The target is a pterin-binding domain-containing protein from Gynuella sunshinyii.

Target sequence: MMKDTVSDMRKHIWSDSSEVTDALQEKSNQKIEEVKKEMKAELESVLSRVGQTEGKVDHISVDLDSVIQRAIDETRKIDSDTLISDVDVNVLNDVLDVIRQKEAVSVRSVIYSPRLRRTYTKSAILEAIQTNIDAEIVVANGPIRKLETQLIYQPKFDS

Starting minibinder sequence: NPNEGESEEERVKRLKKELKDAVFIFKTAKNLKKMVKDGKLKKAIEKREKKAGRRIGKLQFELNQ

All structures and binding outcomes here are computer predictions, not laboratory measurements.

## Trial 1: Two prolines

What happens when the binder takes Lys30 to Pro and Lys58 to Pro? Lys30, in the first helix, forms a salt bridge with target Asp134, and Lys58, in the second, rests against target Phe157.

The pair is predicted to diminish binding. Pro58 still meets Phe157, but the salt bridge disappears, as do binder Thr28's hydrogen bonds to target Thr75. Proline's tendency to disrupt helices may contribute. The starting design remains the template, the best design so far, on which each trial builds.

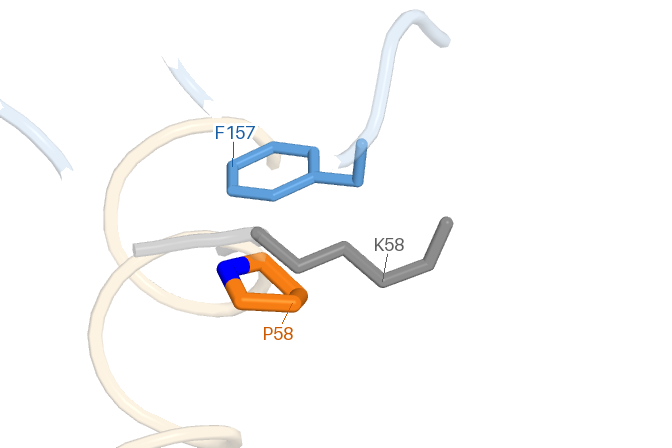
Lys58 to Pro beside target Phe157, with the old side chain gray, the new one orange and target residues blue. In every panel, a dashed line is a polar contact in that particular model; only those that persist from model to model count as bonds in the text.

## Trial 2: Positions 31, 57 and 61

How do Asn31 to Glu, Gly57 to Met and Phe61 to Leu fare? Asn31 hydrogen-bonds to target Thr75, Gly57 grazes the surface, and Phe61 lies against target Pro155, Phe157 and Asp158.

They are computed to be unfavorable. Met57 reaches target Ile137, Pro155 and Lys156, but Glu31 loses its hold and Leu61 keeps only Phe157. The binder also shifts, making the cause hard to place.

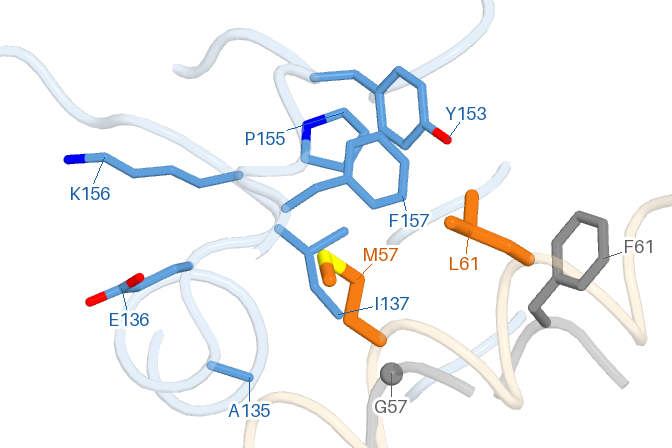
Gly57 to Met and Phe61 to Leu near target Ile137, Pro155, Lys156 and Phe157.

## Trial 3: Arginine and methionine

What about Asn31 to Arg with Ile56 to Met? Besides its hydrogen bond, Asn31 touches target Ala71 and Glu74, while Ile56 touches target Ala135.

This combination is predicted to boost binding and becomes the template. Arg31 makes little contact, but Met56 spans target Ala135 and Ile137. The binder repositions, bringing its Asp21 and Phe24 against target Arg76, the former in a salt bridge. Methionine's reach and the new placement could both help.

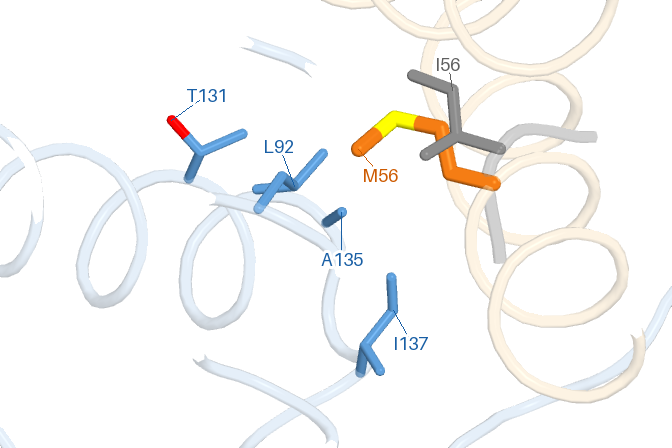
Ile56 to Met among target Leu92, Thr131, Ala135 and Ile137.

## Trial 4: Positions 32, 35 and 60

What follows from Leu32 to Ser, Met35 to Leu and Gln60 to Glu? Leu32 touches target Leu43 and Ala71, and Met35 touches target Lys40. Gln60 sits against target Leu92 and Leu96 and hydrogen-bonds to Asn132.

Predicted binding diminishes sharply. Positions 32 and 35 disengage, and Glu60 gains a salt bridge to target Arg100 but lies near the target's negative Asp97. Charge repulsion and lost nonpolar contact are both plausible causes.

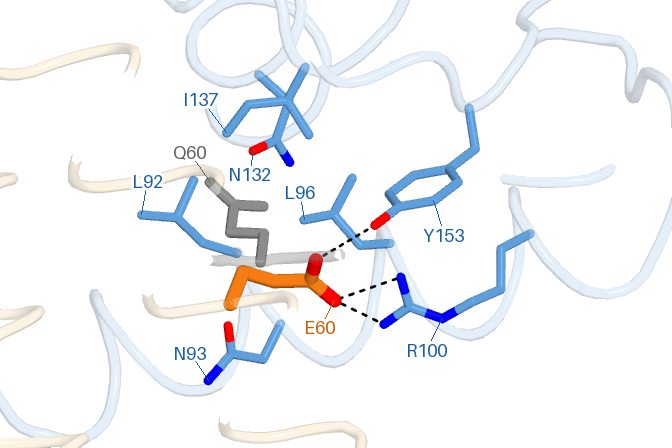
Gln60 to Glu near target Leu92, Leu96, Arg100 and Asn132.

## Trial 5: Positions 13, 54 and 64

Do Lys13 to Arg, Arg54 to Met and Asn64 to Ala matter? Lys13 has no regular partner, Arg54 forms a salt bridge with target Asp158, and Asn64 hydrogen-bonds to target Asn93 and Arg100.

Computed binding is essentially unchanged, so the template stays. Arg13 remains free, while Met54 and Ala64 only skim the target. The lost polar links seem to contribute little here.

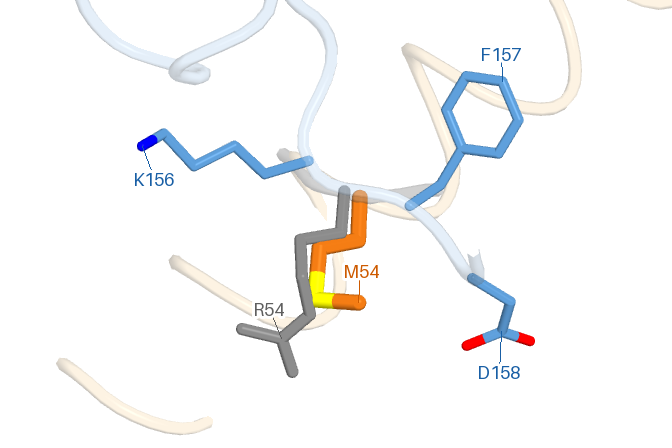
Arg54 to Met beside target Lys156, Phe157 and Asp158.

## Trial 6: Positions 24, 27 and 36

How does the binder respond to Phe24 to Asp, Lys27 to Asn and Val36 to Ile? Phe24 nestles among target Ile72, Thr75, Arg76, Leu83 and Ile84. Lys27 pairs with target Glu127, and Val36, in the loop, grazes target Leu43.

The set is computed to be neutral and is not kept. Asp24 retains Ile72 and forms a salt bridge with Arg76, though it also nears target Asp86. Asn27 makes little contact, and Ile36 settles against Leu43. The new interactions may offset losing the ring.

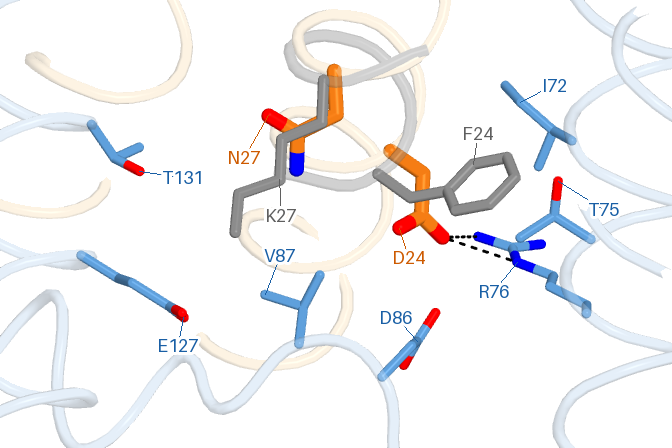
Phe24 to Asp and Lys27 to Asn near target Ile72, Arg76, Asp86 and Glu127.

## Trial 7: Tryptophan and isoleucine

What do Arg31 to Trp and Gly57 to Ile bring? Both original residues make only glancing contact, Arg31 with target Met39 and Thr75, and Gly57 with target Ile137 and Phe157.

The result is computed to be strongly unfavorable. Yet Trp31 gains target Lys40 and Leu43, and Ile57 lies against target Ile137, Lys156 and Phe157. With little lost elsewhere, the contacts do not explain the drop.

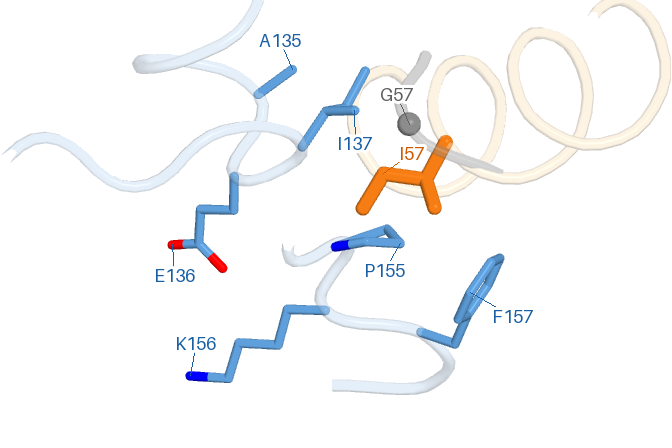
Gly57 to Ile beside target Ile137, Lys156 and Phe157.

## Trial 8: Positions 26 and 31

Where do Phe26 to Trp and Arg31 to Lys lead? Phe26 rests on target Asp134 and Ala135, while Arg31 is scarcely engaged.

Together they are predicted to diminish binding. Lys31 finds a salt bridge with target Asp79, Trp26 trades Ala135 for target Thr131, and binder Met56 loses target Ile137. The larger ring may unsettle this patch, although its effect is not isolated.

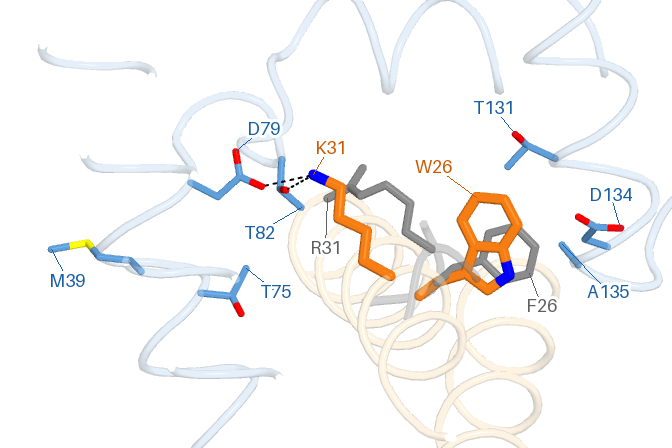
Phe26 to Trp and Arg31 to Lys with target Asp79, Thr131, Asp134 and Ala135.

## Trial 9: Two leucines

What if the first helix takes Leu19 to Glu and Leu32 to Phe? Leu19 touches target Val89, and Leu32 touches target Leu43 and Ala71.

Predicted binding holds level, and the template stands. Glu19 keeps Val89 and hydrogen-bonds to target Asn93, while Phe32 meets target Ala71 and Ile72. Binder Gln60 loses contacts, perhaps cancelling those gains.

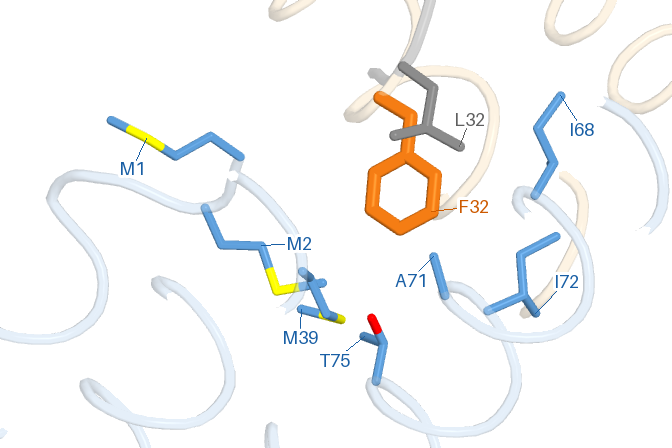
Leu32 to Phe near target Ile68, Ala71 and Ile72.

## Trial 10: Positions 28, 48 and 55

What is the effect of Thr28 to Asp, Arg48 to His and Arg55 to Leu? Thr28 sits against target Ile72 and Thr75, Arg48 hydrogen-bonds to target Gln69, and Arg55 has no lasting partner.

These replacements are predicted to diminish binding greatly. The binder moves, His48 meets target Ile60, and neither Asp28 nor Leu55 engages. One possible reason is the cost of putting a charge beside nonpolar Ile72.

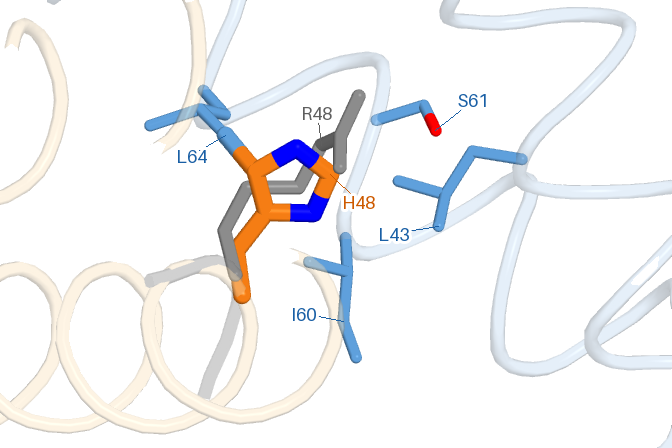
Arg48 to His near target Ile60 and Leu64, with the old binder overlaid on the new pose.

## Trial 11: Positions 16 and 26

Do Lys16 to Ile and Phe26 to Leu tip the balance? Lys16 touches target Val89 and hydrogen-bonds to Asn90, and Phe26 covers target Asp134 and Ala135.

There is no appreciable change in predicted binding, and neither is adopted. Ile16 merely brushes target Asp86, but Leu26 keeps the ring's partners, suggesting that position 26 need not be aromatic.

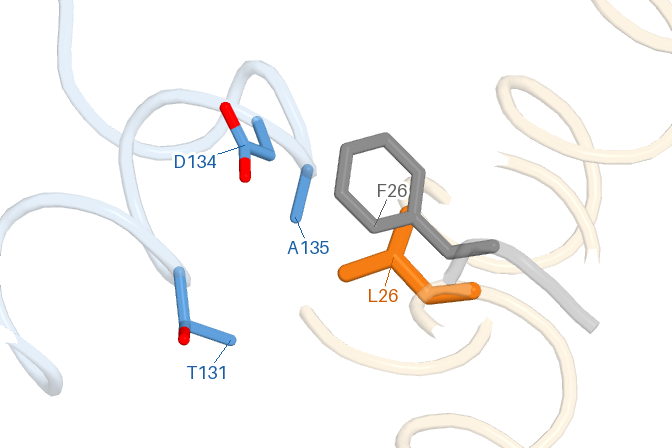
Phe26 to Leu beside target Thr131, Asp134 and Ala135.

## Trial 12: Positions 35, 48 and 60

How do Met35 to Lys, Arg48 to Lys and Gln60 to Phe play out? Met35 touches target Lys40, Arg48 hydrogen-bonds to target Gln69, and Gln60 contacts target Leu92, Leu96 and Asn132.

The trio is computed to be favorable and joins the template. Lys35 has no stable contact. Lys48 keeps the Gln69 bond, lies along target Ile68 and Ile72, and forms a salt bridge with target Asp65. Phe60 fits among target Leu92, Asn93, Leu96 and Ile137.

Lysine's carbon chain and charged tip seem suited to a mixed surface, and phenylalanine to a mostly nonpolar one, but their contributions cannot be separated.

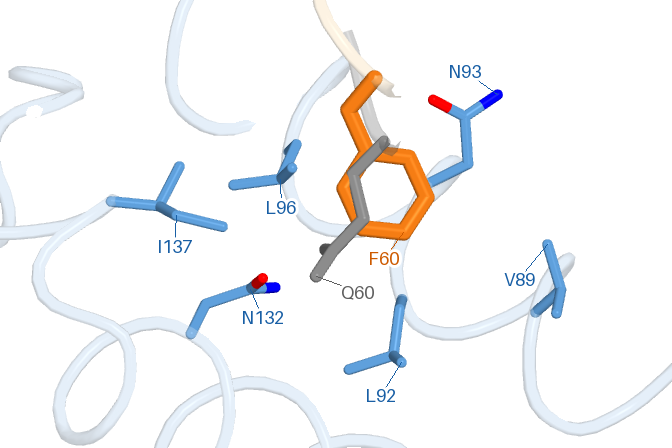
Gln60 to Phe among target Leu92, Asn93, Leu96 and Ile137.

## Trial 13: Proline and threonine

What do Leu63 to Pro and Asn64 to Thr do near the binder's C-terminus? Leu63 grazes target Asn93, while Asn64 hydrogen-bonds to it and touches target Arg100.

They are predicted to diminish binding. Pro63 sits free and Thr64 only skims Arg100. Since alanine at 64 is tolerated in trial 5, helix distortion seems a likelier cause than the missing hydrogen bond alone.

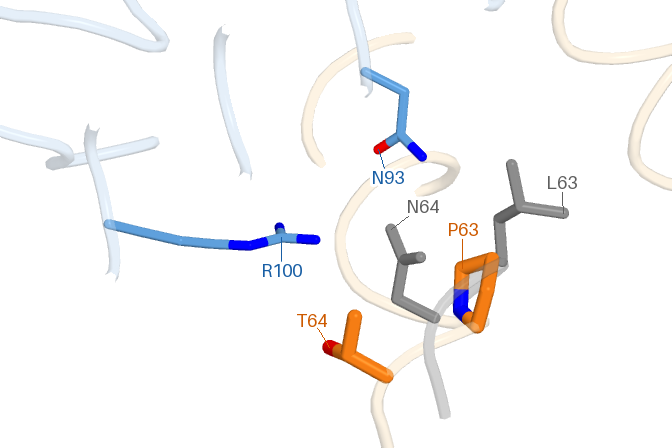
Leu63 to Pro and Asn64 to Thr near target Asn93 and Arg100.

## Trial 14: Three charged residues

What comes of Asp21 to Gln, Lys48 to Asn and Lys58 to Tyr? Asp21 and Lys48 form salt bridges with target Arg76 and Asp65, respectively, and Lys58 leans on target Phe157.

This set is computed to be highly unfavorable. The binder shifts, with Gln21 touching target Ser80, Asn48 disengaged and Tyr58 still on Phe157. Losing both salt bridges and Lys48's nonpolar contacts probably matters.

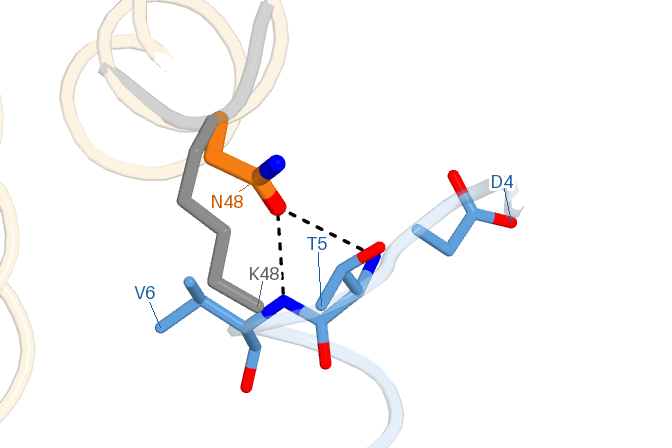
Lys48 to Asn with target Asp4, Thr5 and Val6, the old binder overlaid on the new pose.

## Trial 15: Positions 20 and 44

How about Lys20 to Glu with Ala44 to Met? Lys20 runs along target Ile84, Ser85 and Val89 and forms a salt bridge with Asp86. Ala44 touches target Leu64.

Binding is predicted to diminish steeply. Glu20 now puts a negative charge near Asp86, Met44 spreads over target Ser61, Leu64 and Asp65, and the pose changes. Repulsion, crowding or both could be responsible.

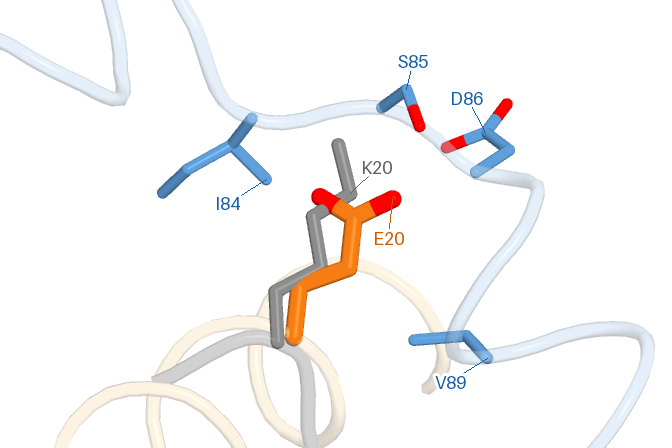
Lys20 to Glu beside target Ile84, Ser85, Asp86 and Val89.

## Trial 16: Glutamate and two glutamines

Does Lys20 to Glu behave differently alongside Lys58 to Gln and Asn64 to Gln? In the template, Lys20 pairs with target Asp86, Lys58 touches target Phe157, and Asn64 contacts target Asn93 and Arg100.

The combination is computed to be unfavorable. The binder shifts and Glu20 keeps only target Val89, although Gln58 retains Phe157 and Gln64 hydrogen-bonds to Arg100. The lost Asp86 salt bridge, shared with trial 15, is a reasonable suspect.

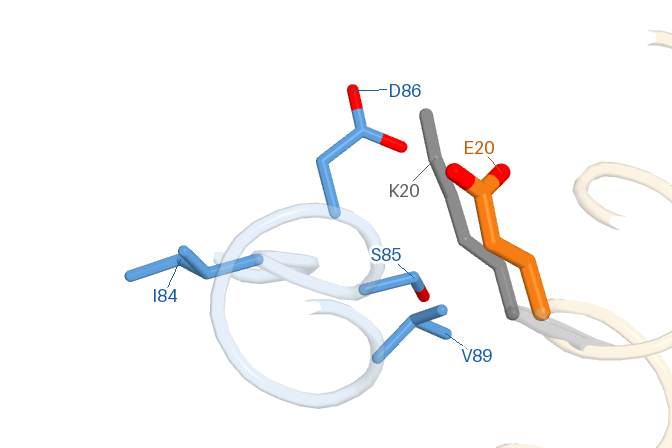
Lys20 to Glu with target Ile84, Ser85, Asp86 and Val89.

## Trial 17: Either side of the loop

What changes with Lys35 to Asn, Lys40 to Glu and Leu41 to Val? Neither binder lysine has a consistent partner, and Leu41 touches target Ile68.

Computed binding stays about the same, so the template is retained. Asn35 is free, and Glu40 and Val41 only brush the surface around target Leu64. These positions appear to carry little of the interface.

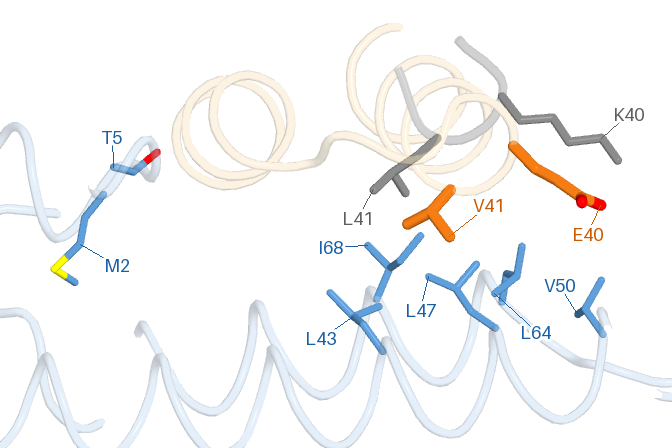
Lys40 to Glu and Leu41 to Val near target Leu43, Leu64 and Ile68.

## Trial 18: Positions 31, 44 and 45

How does the template take Arg31 to Gln, Ala44 to Tyr and Ile45 to Trp? Arg31 grazes target Thr75 and Thr82, while Ala44 and Ile45 sit on target Leu64 and Ile68, respectively.

The replacements are computed to be very unfavorable. Gln31 is free, Tyr44 hydrogen-bonds to target Asp65 and Trp45 keeps Ile68, but the binder moves and sheds first-helix contacts. The large rings may wedge it out of place.

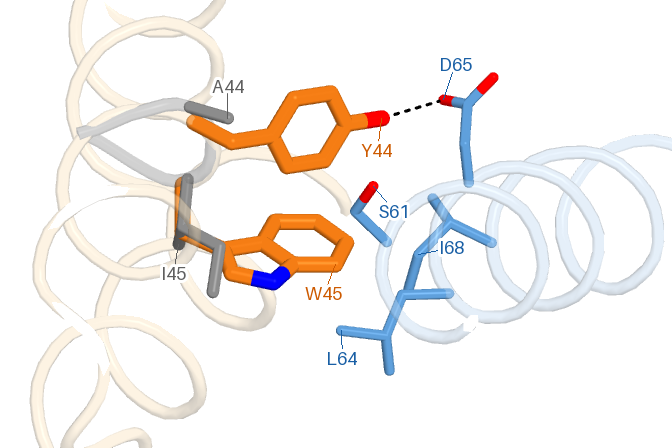
Ala44 to Tyr and Ile45 to Trp near target Leu64, Asp65 and Ile68, with the old binder overlaid on the new pose.

## Trial 19: Positions 20, 44 and 61

What results from Lys20 to Phe, Ala44 to Leu and Phe61 to Ile? Lys20 pairs with target Asp86, Ala44 meets target Leu64, and Phe61 rests on target Phe157.

They are predicted to diminish binding substantially. Phe20 keeps target Ile84, Ser85 and Val89 but cannot form the salt bridge. Leu44 adds target Ser61 and Ile61 adds target Tyr153 as the binder shifts. The missing charge and extra bulk at 44 are again plausible causes.

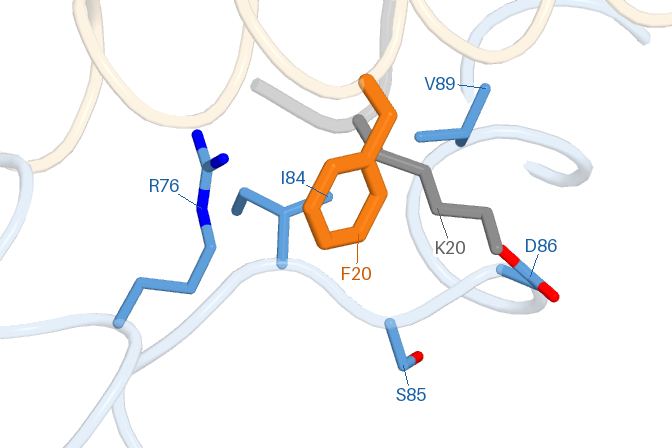
Lys20 to Phe beside target Ile84, Ser85, Asp86 and Val89.

## What this target wants

The best design comes from trial 12: NPNEGESEEERVKRLKKELKDAVFIFKTAKRLKKKVKDGKLKKAIEKKEKKAGRRMGKLFFELNQ

It carries Asn31 to Arg and Ile56 to Met from trial 3, plus Met35 to Lys, Arg48 to Lys and Gln60 to Phe. Together they are predicted to boost binding greatly over the start, with a confidently modelled interface.

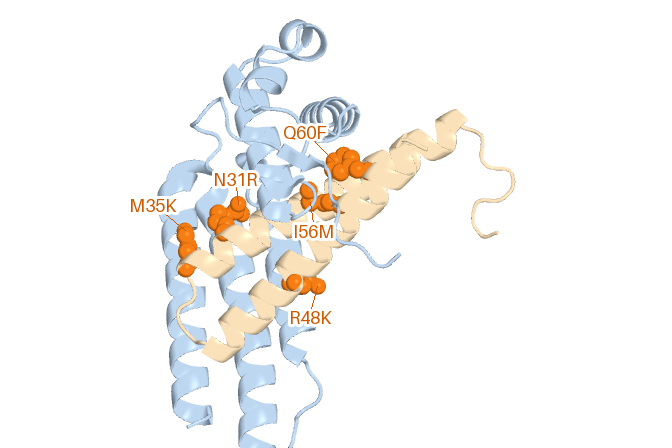
The final complex, with the target pale blue, the binder pale orange and side chains that differ from the start as orange spheres.

The predictions favor complementary charges: binder Lys20 at target Asp86, Lys48 at target Asp65, Lys30 at target Asp134 and Asp21 at target Arg76. They also favor nonpolar side chains on the second helix, with Met56 against target Ala135 and Ile137, Phe60 against target Leu92 and Leu96, and Phe61 against target Phe157. Small, uncharged residues appear to suit binder positions 28 and 44. Binder Phe24 makes broad contact but seems replaceable.

Because every trial combines replacements, these preferences are inferences. With that limit, the predictions argue against prolines in the helices, removing the lysines at 20 or 48, acidic residues at 28 or 60, and added bulk at 44 or 57, even when it creates new contacts.